An aspartate in a loop of the target, a bacterial haloacid dehalogenase domain protein hydrolase, draws a lysine and an arginine from the binder into salt bridges. The site continues across helices that mix alanines and leucines with more acidic side chains. The binder is an 87-residue minibinder that meets this surface with two helices. All structures and binding effects here are computed, not measured.

Target sequence: MFKLEIPRVGMLEIKHLVLDFNGTLSVDGQVKTGVKEKLLELSKDLEIHVVTADTFGKAKKTLIDVDCKVHILPPEEAHDELKLKYVEELGAKNVCAIGNGSNDALMLAEAGLGIAVLMEEGMSREAFLAADVLVKDINDALDLLLKPLRLKATLRR

Starting binder: SIKMKLIAKYKAQIRALDREKRKYTMPLARKMRAAKRKIRATNYDPKLSAKYRQQFANAKNQYLKVFHFFNPKRKKVWKKLKAVEAQ

In silico complex, binder last:
């Protein structure tokens, strides 16, 4: 479990890390350099979940060496609602969610900590407004949890 | 070409739908984030956060209604676009 007391913001108690795959962990199906190592380190204290529409198993194959759960979303359902429900079922206050797109906005707002990333695919305006923290790279997002004094400095009041 | 004109037409329709949806979802995302900050500041105390949890739930329910209105319309146009692109 990750715990961080932030002045005038309160206590963050994170048990789960929920990430979108395309546009967040990966660009064009390739995971960014350094990401797997950081996920392996974080998995020592957090349960890691990757939520994706990828029905061809590319996310699972790419992440086979990472201690994480890959959840494939049914293509016929509204993915924004499915991501939201997933975060709710884990206990939203104990979730850190990371995403970039319009389909991530509800889960970013619901999660105890929402992080939006601005990568090669960009960041939707809805994700921008829903998130607690904005970062330019997925590695910087993971480093907020690995180096929590950065997160404390960004959020403190 | 006719194909390229249809592609441009459907792309423009998708952009227009997304633009219209954002008019409603953007203020709601702000309300959700603001309420969440207040809930978190109470350290999730059920009594101290009750008003803010209601504000969050109200904004979230409105956000979902906007999605339910726009998502099917967008999906229809997207399917037409993909059908033309596959020709």
């Amino acid at each position: 479990m990750f715990k961080l007391e932030i002045p005038r913001v309160g206590m963050l108690e994170i048990k789960h890390l929920v990430l979108d795959f395309n546009g967040t962990l990966s660009v064009d199906g390739q995971v960014k350099t350094g990401v797997k190592e950081k996920l392996l380190e974080l998995s020592k204290d957090l349960e890691i979940h990757v939520v994706t529409a990828d029905t061809f198993g590319k996310a699972k194959k790419t992440l086979i060496d990472v201690d994480c759960k890959v959840h494939i979303l049914p293509p016929e359902e509204a993915h924004d609602e499915l991501k939201l429900k997933y975060v709710e079922e884990l206990g939203a206050k104990n979730v850190c969610a990371i995403g970039n797109g319009s389909n991530d906005a509800l889960m970013l707002a619901e999660a105890g900590l929402g992080i939006a990333v601005l990568m090669e695919e960009g960041m939707s305006r809805e994700a921008f407004l829903a998130a607690d923290v904005l970062v330019k790279d997925i590695n910087d997002a993971l480093d907020l949890l690995l180096k929590p004094l950065r997160l404390k400095a960004t959020l403190r009041r | 070409s006719i194909k390229m004109k249809l592609i441009a037409k459907y792309k423009a329709q998708i952009r227009a739908l997304d633009r219209e949806k954002r008019k409603y979802t953007m203020p709601l995302a702000r309300k959700m984030r603001a309420a969440k900050r207040k809930i978190r500041a109470t350290n999730y105390d059920p009594k101290l956060s009750a008003k803010y949890r209601q504000q969050f739930a109200n904004a979230k329910n409105q956000y979902l209604k906007v999605f339910h209105f726009f998502n099917p319309k967008r999906k229809k146009v997207w399917k037409k676009l993909k059908a033309v692109e596959a020709q």

Each mutant is made from, and compared with, the parent sequence, meaning the best design so far. Residues belong to the binder unless identified as the target's.

A29V enlarges a helix 1 alanine that rests against target A130. The mutant comes out ahead in the prediction. Valine reaches target L129 as well as A130, and its extra methyl groups probably fill this nonpolar patch better. A29V enters the parent sequence.

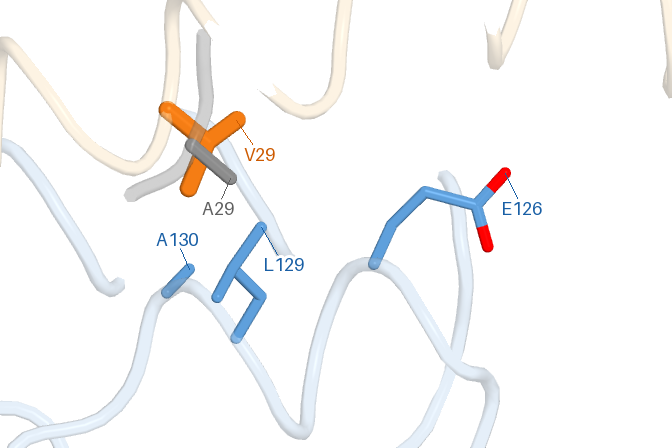
A29V is shown with the old side chain in gray, the new in orange, and target E126, L129 and A130 in blue. These views use one predicted model apiece and draw its polar contacts as dashes; the discussion ignores those that don't recur across predictions.

Y63F+L64S alters neighbors on helix 2, where Y63 touches target L106 and L64 lies against target E81 and L84. The pair is predicted to impair binding severely and is dropped. Phenylalanine keeps the contact with target L106, but serine only grazes target E81. Lost leucine packing is a likely cause, though removing the tyrosine hydroxyl may also contribute.

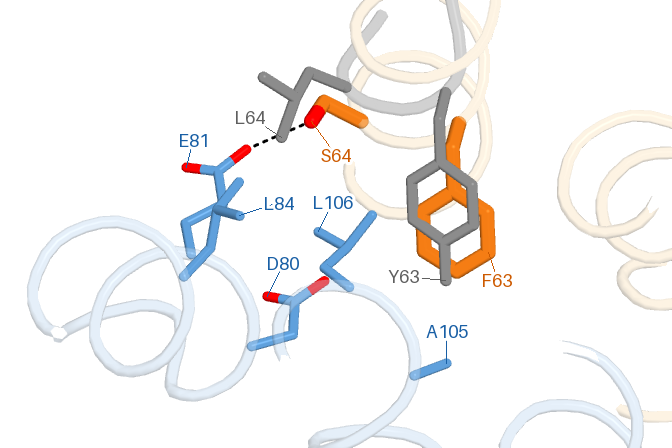
Y63F+L64S appears with target D80, E81, L84 and L106.

M32L+R37N changes two helix 1 residues: M32 contacts target L106 and A109, and R37 sits near target R157. Together they are predicted to stabilize the complex. Leucine retains target A109, asparagine has no steady partner, and salt bridges form from K21 to target D80 and from R22 to target E126. Relief of repulsion between the arginines is plausible, but neither change is tested alone. Both are carried forward.

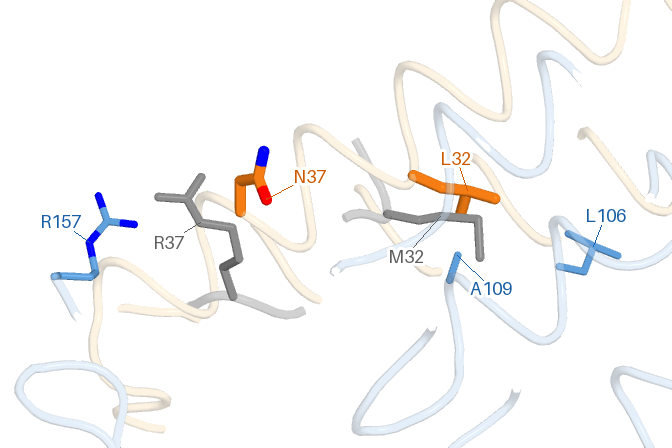
M32L+R37N is drawn with target L106, A109 and R157.

K60N shortens a helix 2 lysine that lies along target L84 and pairs with target E88 and E110. This mutant falls far behind in the prediction, so K60 stays. No reliable pose emerges, but asparagine presumably lacks both the reach and the charge to bridge those glutamates.

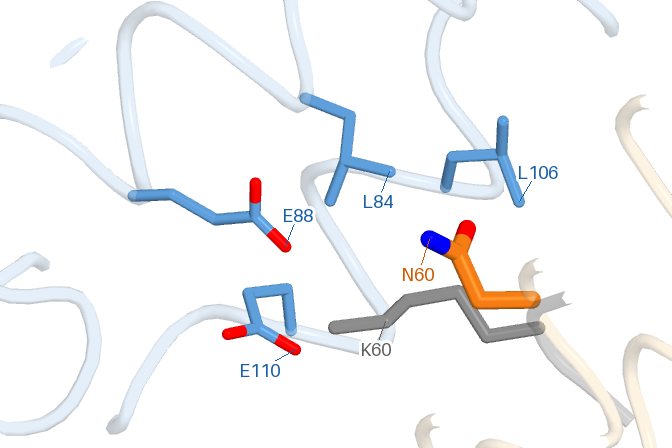
K60N is shown with target L84, E88 and E110.

R30M+K36Q+L64Q spans both helices. R30 brushes target L129, K36 hydrogen-bonds to the target backbone at A109 and A111, and L64 covers target E81 and L84. The combination is predicted to destabilize the complex greatly and is discarded. M30 settles against target L129, Q36 bonds to the backbone of target E110 instead, and Q64 has no lasting contact. Losing either the lysine's charge among backbone carbonyls or the leucine's packing could explain this.

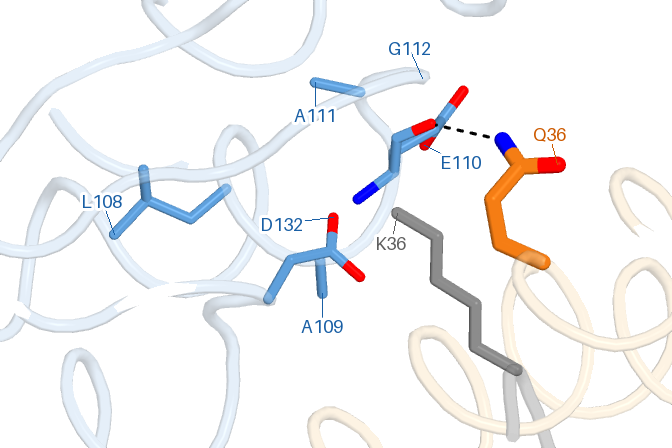
K36Q is drawn beside target L108 through G112 and D132.

L64V puts a smaller hydrophobic residue in place of the leucine over target E81 and L84. Predicted binding is strongly impaired, and leucine is retained. Valine makes no steady contact, while K60 slips off target L84 and Y63 loses a hydrogen bond to target D80. Being nonpolar seems insufficient here without leucine's reach.

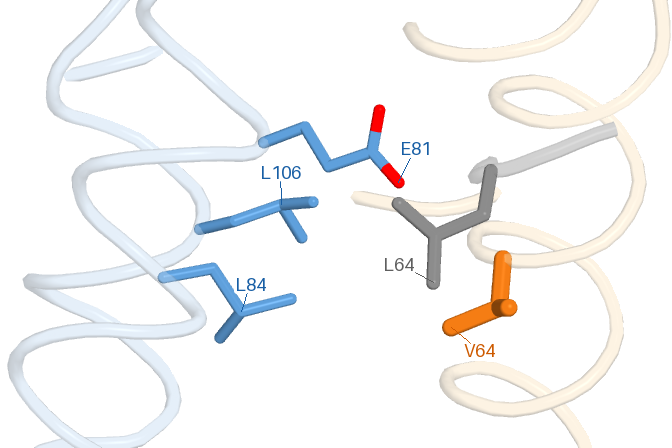
L64V appears with target E81, L84 and L106.

R33M+N43K replaces a helix 1 arginine, which bonds to the backbone of target A130 and pairs with target D132, and a loop asparagine that skims target V9 and G10. The mutant comes out behind in the prediction and is set aside. Methionine lies against target A109 and A130, and lysine against target G10. These contacts may not repay the lost polar interactions.

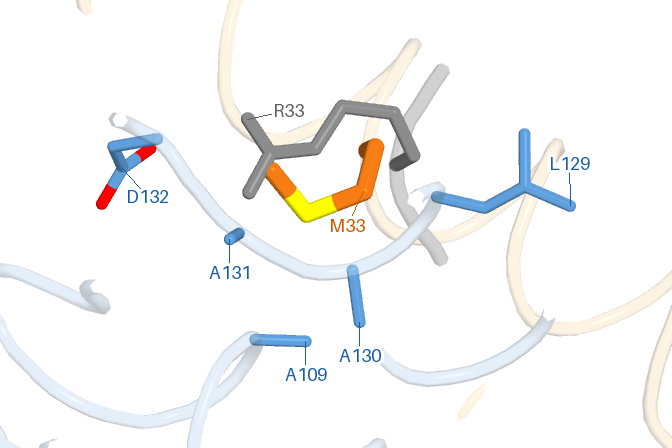
R33M is shown with target A109, A130 and D132.

R19K+R33M again removes the arginine contacting target A130 and D132, now alongside a helix 1 residue with no steady partner. This pair is predicted to impair binding and is not kept. K19 remains unengaged, and M33 again meets target A109 and A130. As the shared change, R33M is the likelier cause, perhaps partly indirectly, since both mutants lose the bond from Y63 to target D80.

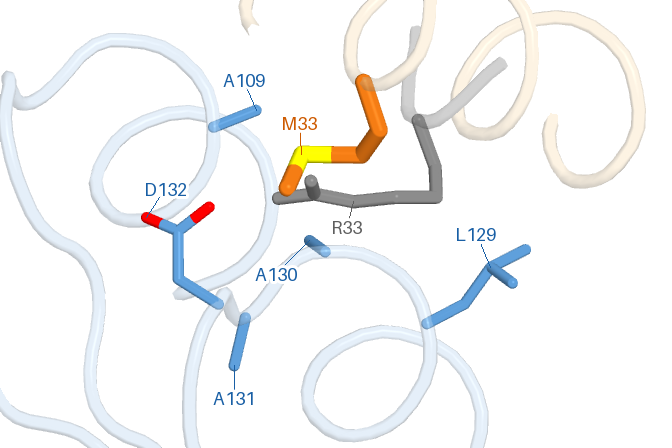
R33M is drawn with target A109 and L129 through D132.

R74D reverses the charge of a helix 2 residue that has no steady target contact. The complex is predicted to be much destabilized, so R74 stays. Aspartate finds no partner either, and direct contacts do not explain the result. Longer-range repulsion from this acidic site, or aspartate's poor fit in helices, might.

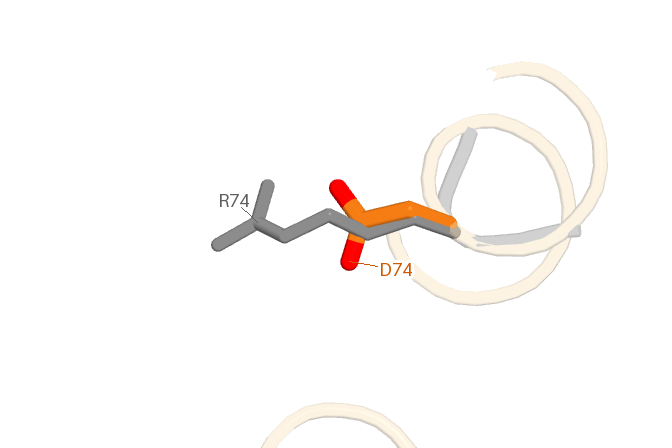
R74D is shown with the old binder laid onto the new pose and no target residue near enough to draw.

H68N changes a helix 2 histidine that leans on target E81 and hydrogen-bonds to it. The prediction puts this mutant far behind, and it is dropped. Asparagine scarcely reaches the glutamate, suggesting that the ring supplies a length and packing surface that the small amide cannot.

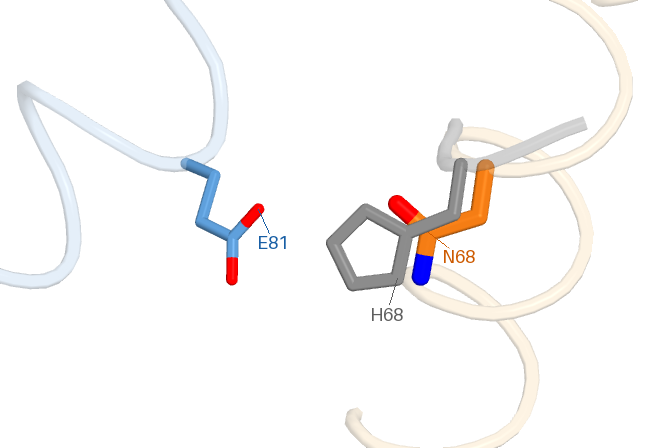
H68N appears beside target E81.

M26T+R33G+F56Y alters both helices. M26 lies across target R125, E126 and L129, R33 engages target A130 and D132, and F56 rests on target A109 and E110. The combination is predicted to improve binding, and all three changes join the parent sequence. Threonine stays against target R125 and hydrogen-bonds to target E126. Tyrosine keeps the ring's packing and adds hydrogen bonds to the target's A109 and E110 backbone and E110 side chain. Glycine hardly meets the target, but K36 now lies against target D132. The new bonds may offset the loss of R33, which is evidently dispensable in this setting, though no single change can take the credit.

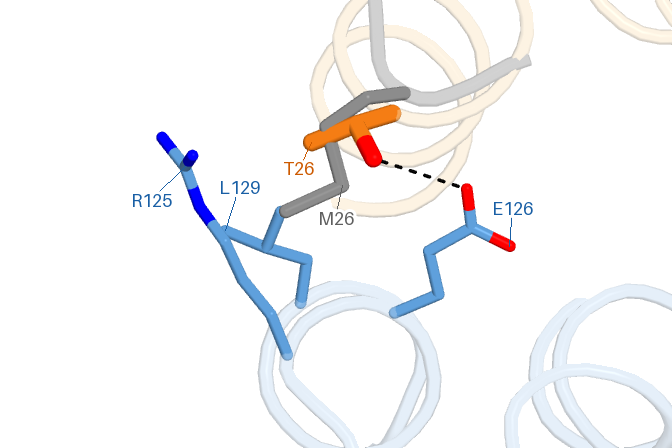
M26T is drawn with target R125, E126 and L129.

K75R exchanges a helix 2 lysine that touches target E76 and forms a salt bridge with target E77. The mutant comes out about level in the prediction, and the parent sequence stands. Arginine makes the same contacts, so either long, positive side chain seems to serve.

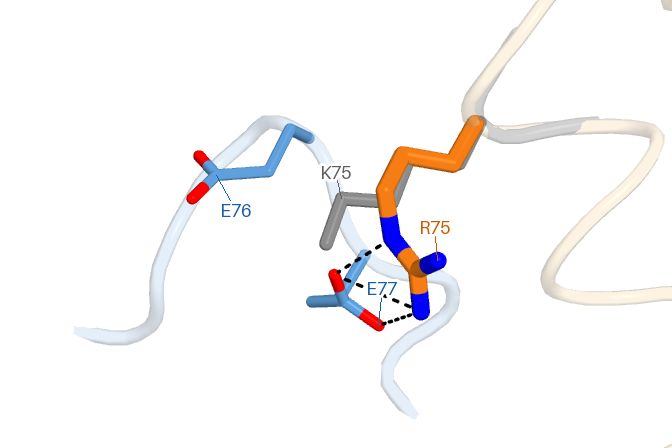
K75R is shown with target E76 and E77.

Y63R+K75N replaces the tyrosine that bonds to target D80 and touches target L106, along with the lysine beside target E76 and E77. The pair is predicted to destabilize the complex and is discarded. R63 turns to target L84, E88 and E110, N75 loses steady contact, and the pose shifts. Arginine may compete for the partners of K60, while asparagine gives up a salt bridge.

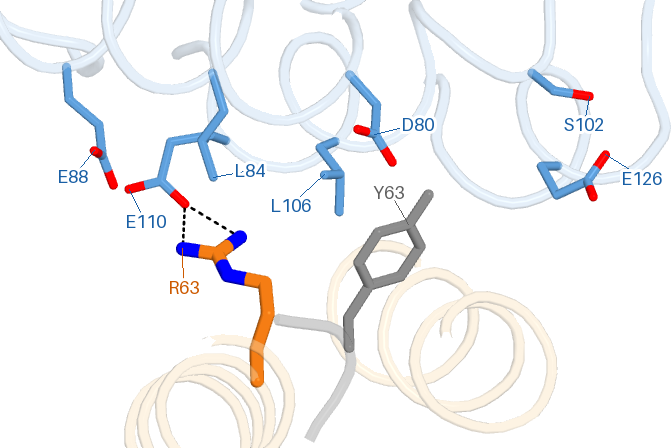
Y63R appears with target D80, L84, E88, L106 and E110.

K21H+N37Q changes helix 1, where K21 pairs with target D80 and N37 now hydrogen-bonds to target R157. It lands behind the parent sequence in the prediction and is not kept. Neither new side chain holds a steady contact. R22 gains salt bridges to target D80 and E126, apparently too little compensation.

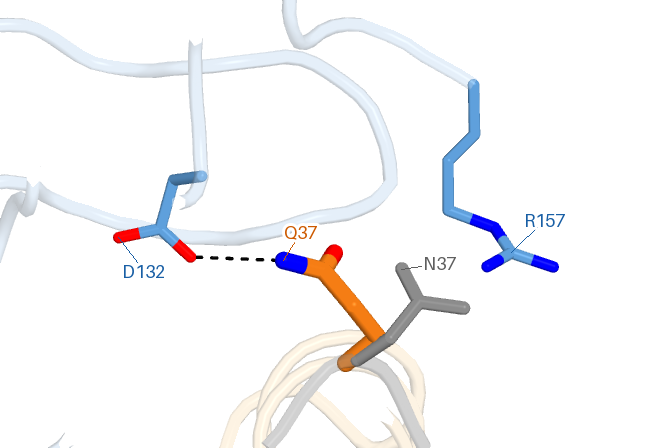
N37Q is drawn with target D132 and R157.

N37L+Y63R+H68N replaces residues that hydrogen-bond to target R157, D80 and E81, respectively. Binding is predicted to be greatly impaired, and the mutant is dropped. Leucine only brushes target R157, arginine again pairs with target E88 and E110, and N68 has no lasting contact. H68N was costly alone and could account for much of this.

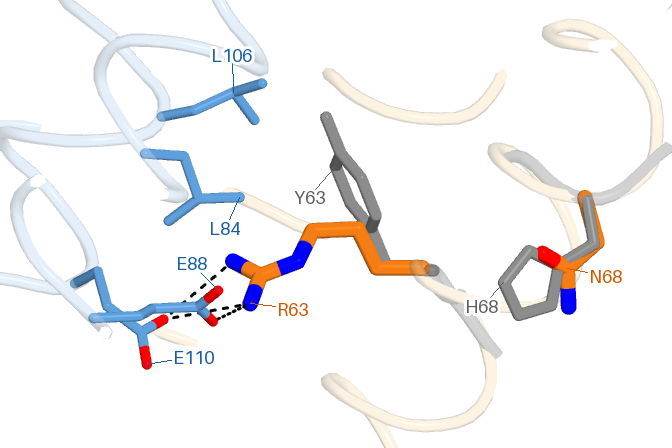
Y63R+H68N is shown with target L84, E88, L106 and E110, the old binder laid onto the new pose.

R22S+Y44L+L64N changes a helix 1 arginine grazing target S102 and E126, a loop tyrosine without a steady partner, and the leucine over target E81 and L84. The mutant comes out far behind in the prediction and is set aside. S22 and N64 make only glancing contact, L44 stays unengaged, and H68 loses its hold on target E81. Position 64 is the likeliest cause, in line with its other substitutions.

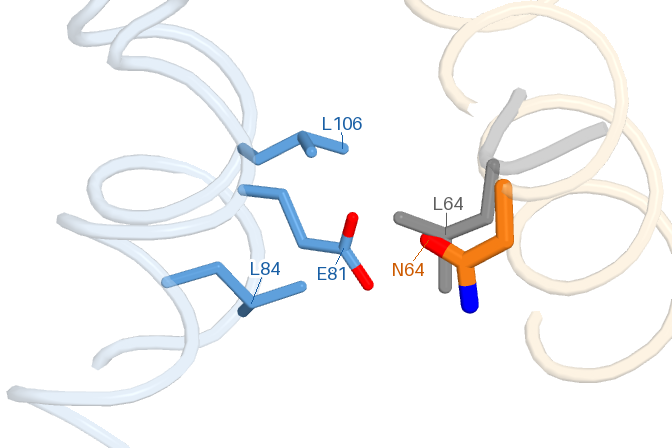
L64N appears with target E81, L84 and L106.

The best design overall carries M26T+A29V+M32L+R33G+R37N+F56Y. It comes out far ahead of the start in the prediction, with a confidently modelled interface.

Final binder: SIKMKLIAKYKAQIRALDREKRKYTTPLVRKLGAAKNKIRATNYDPKLSAKYRQQYANAKNQYLKVFHFFNPKRKKVWKKLKAVEAQ

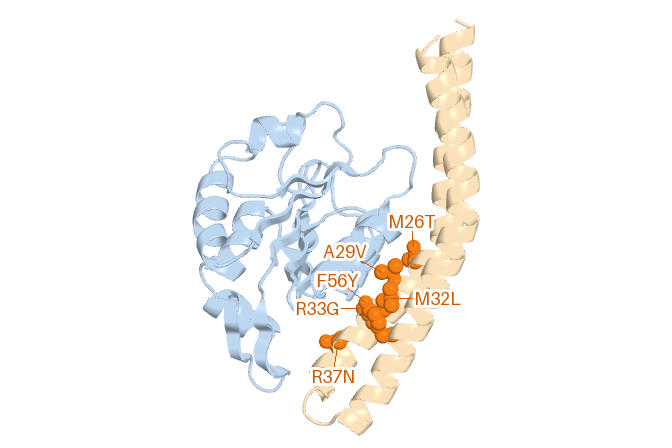
The final complex shows the target in pale blue and the binder in pale orange, with side chains that differ from the start as orange spheres.

On helix 2, the predictions favor a long, positive side chain at 60 for target E88 and E110, leucine at 64 over target E81 and L84, and histidine at 68 for target E81. Single changes support each of these, as well as arginine over aspartate at 74 and either lysine or arginine at 75. Hydrogen-bonding tyrosines at 56 and 63 are supported only by combined changes.

On helix 1, the predictions favor valine over alanine at 29, against target L129 and A130. Less directly, they support threonine at 26 for target E126, leucine at 32 for target A109, and neutral asparagine at 37 beside target R157. Positive residues complete the modelled interface, with K21 at target D80, and K36 and R40 at target D132 and nearby backbone carbonyls. The changes to avoid are shorter or polar residues at 64, asparagine at 60 or 68, aspartate at 74, and probably methionine at 33 and arginine at 63.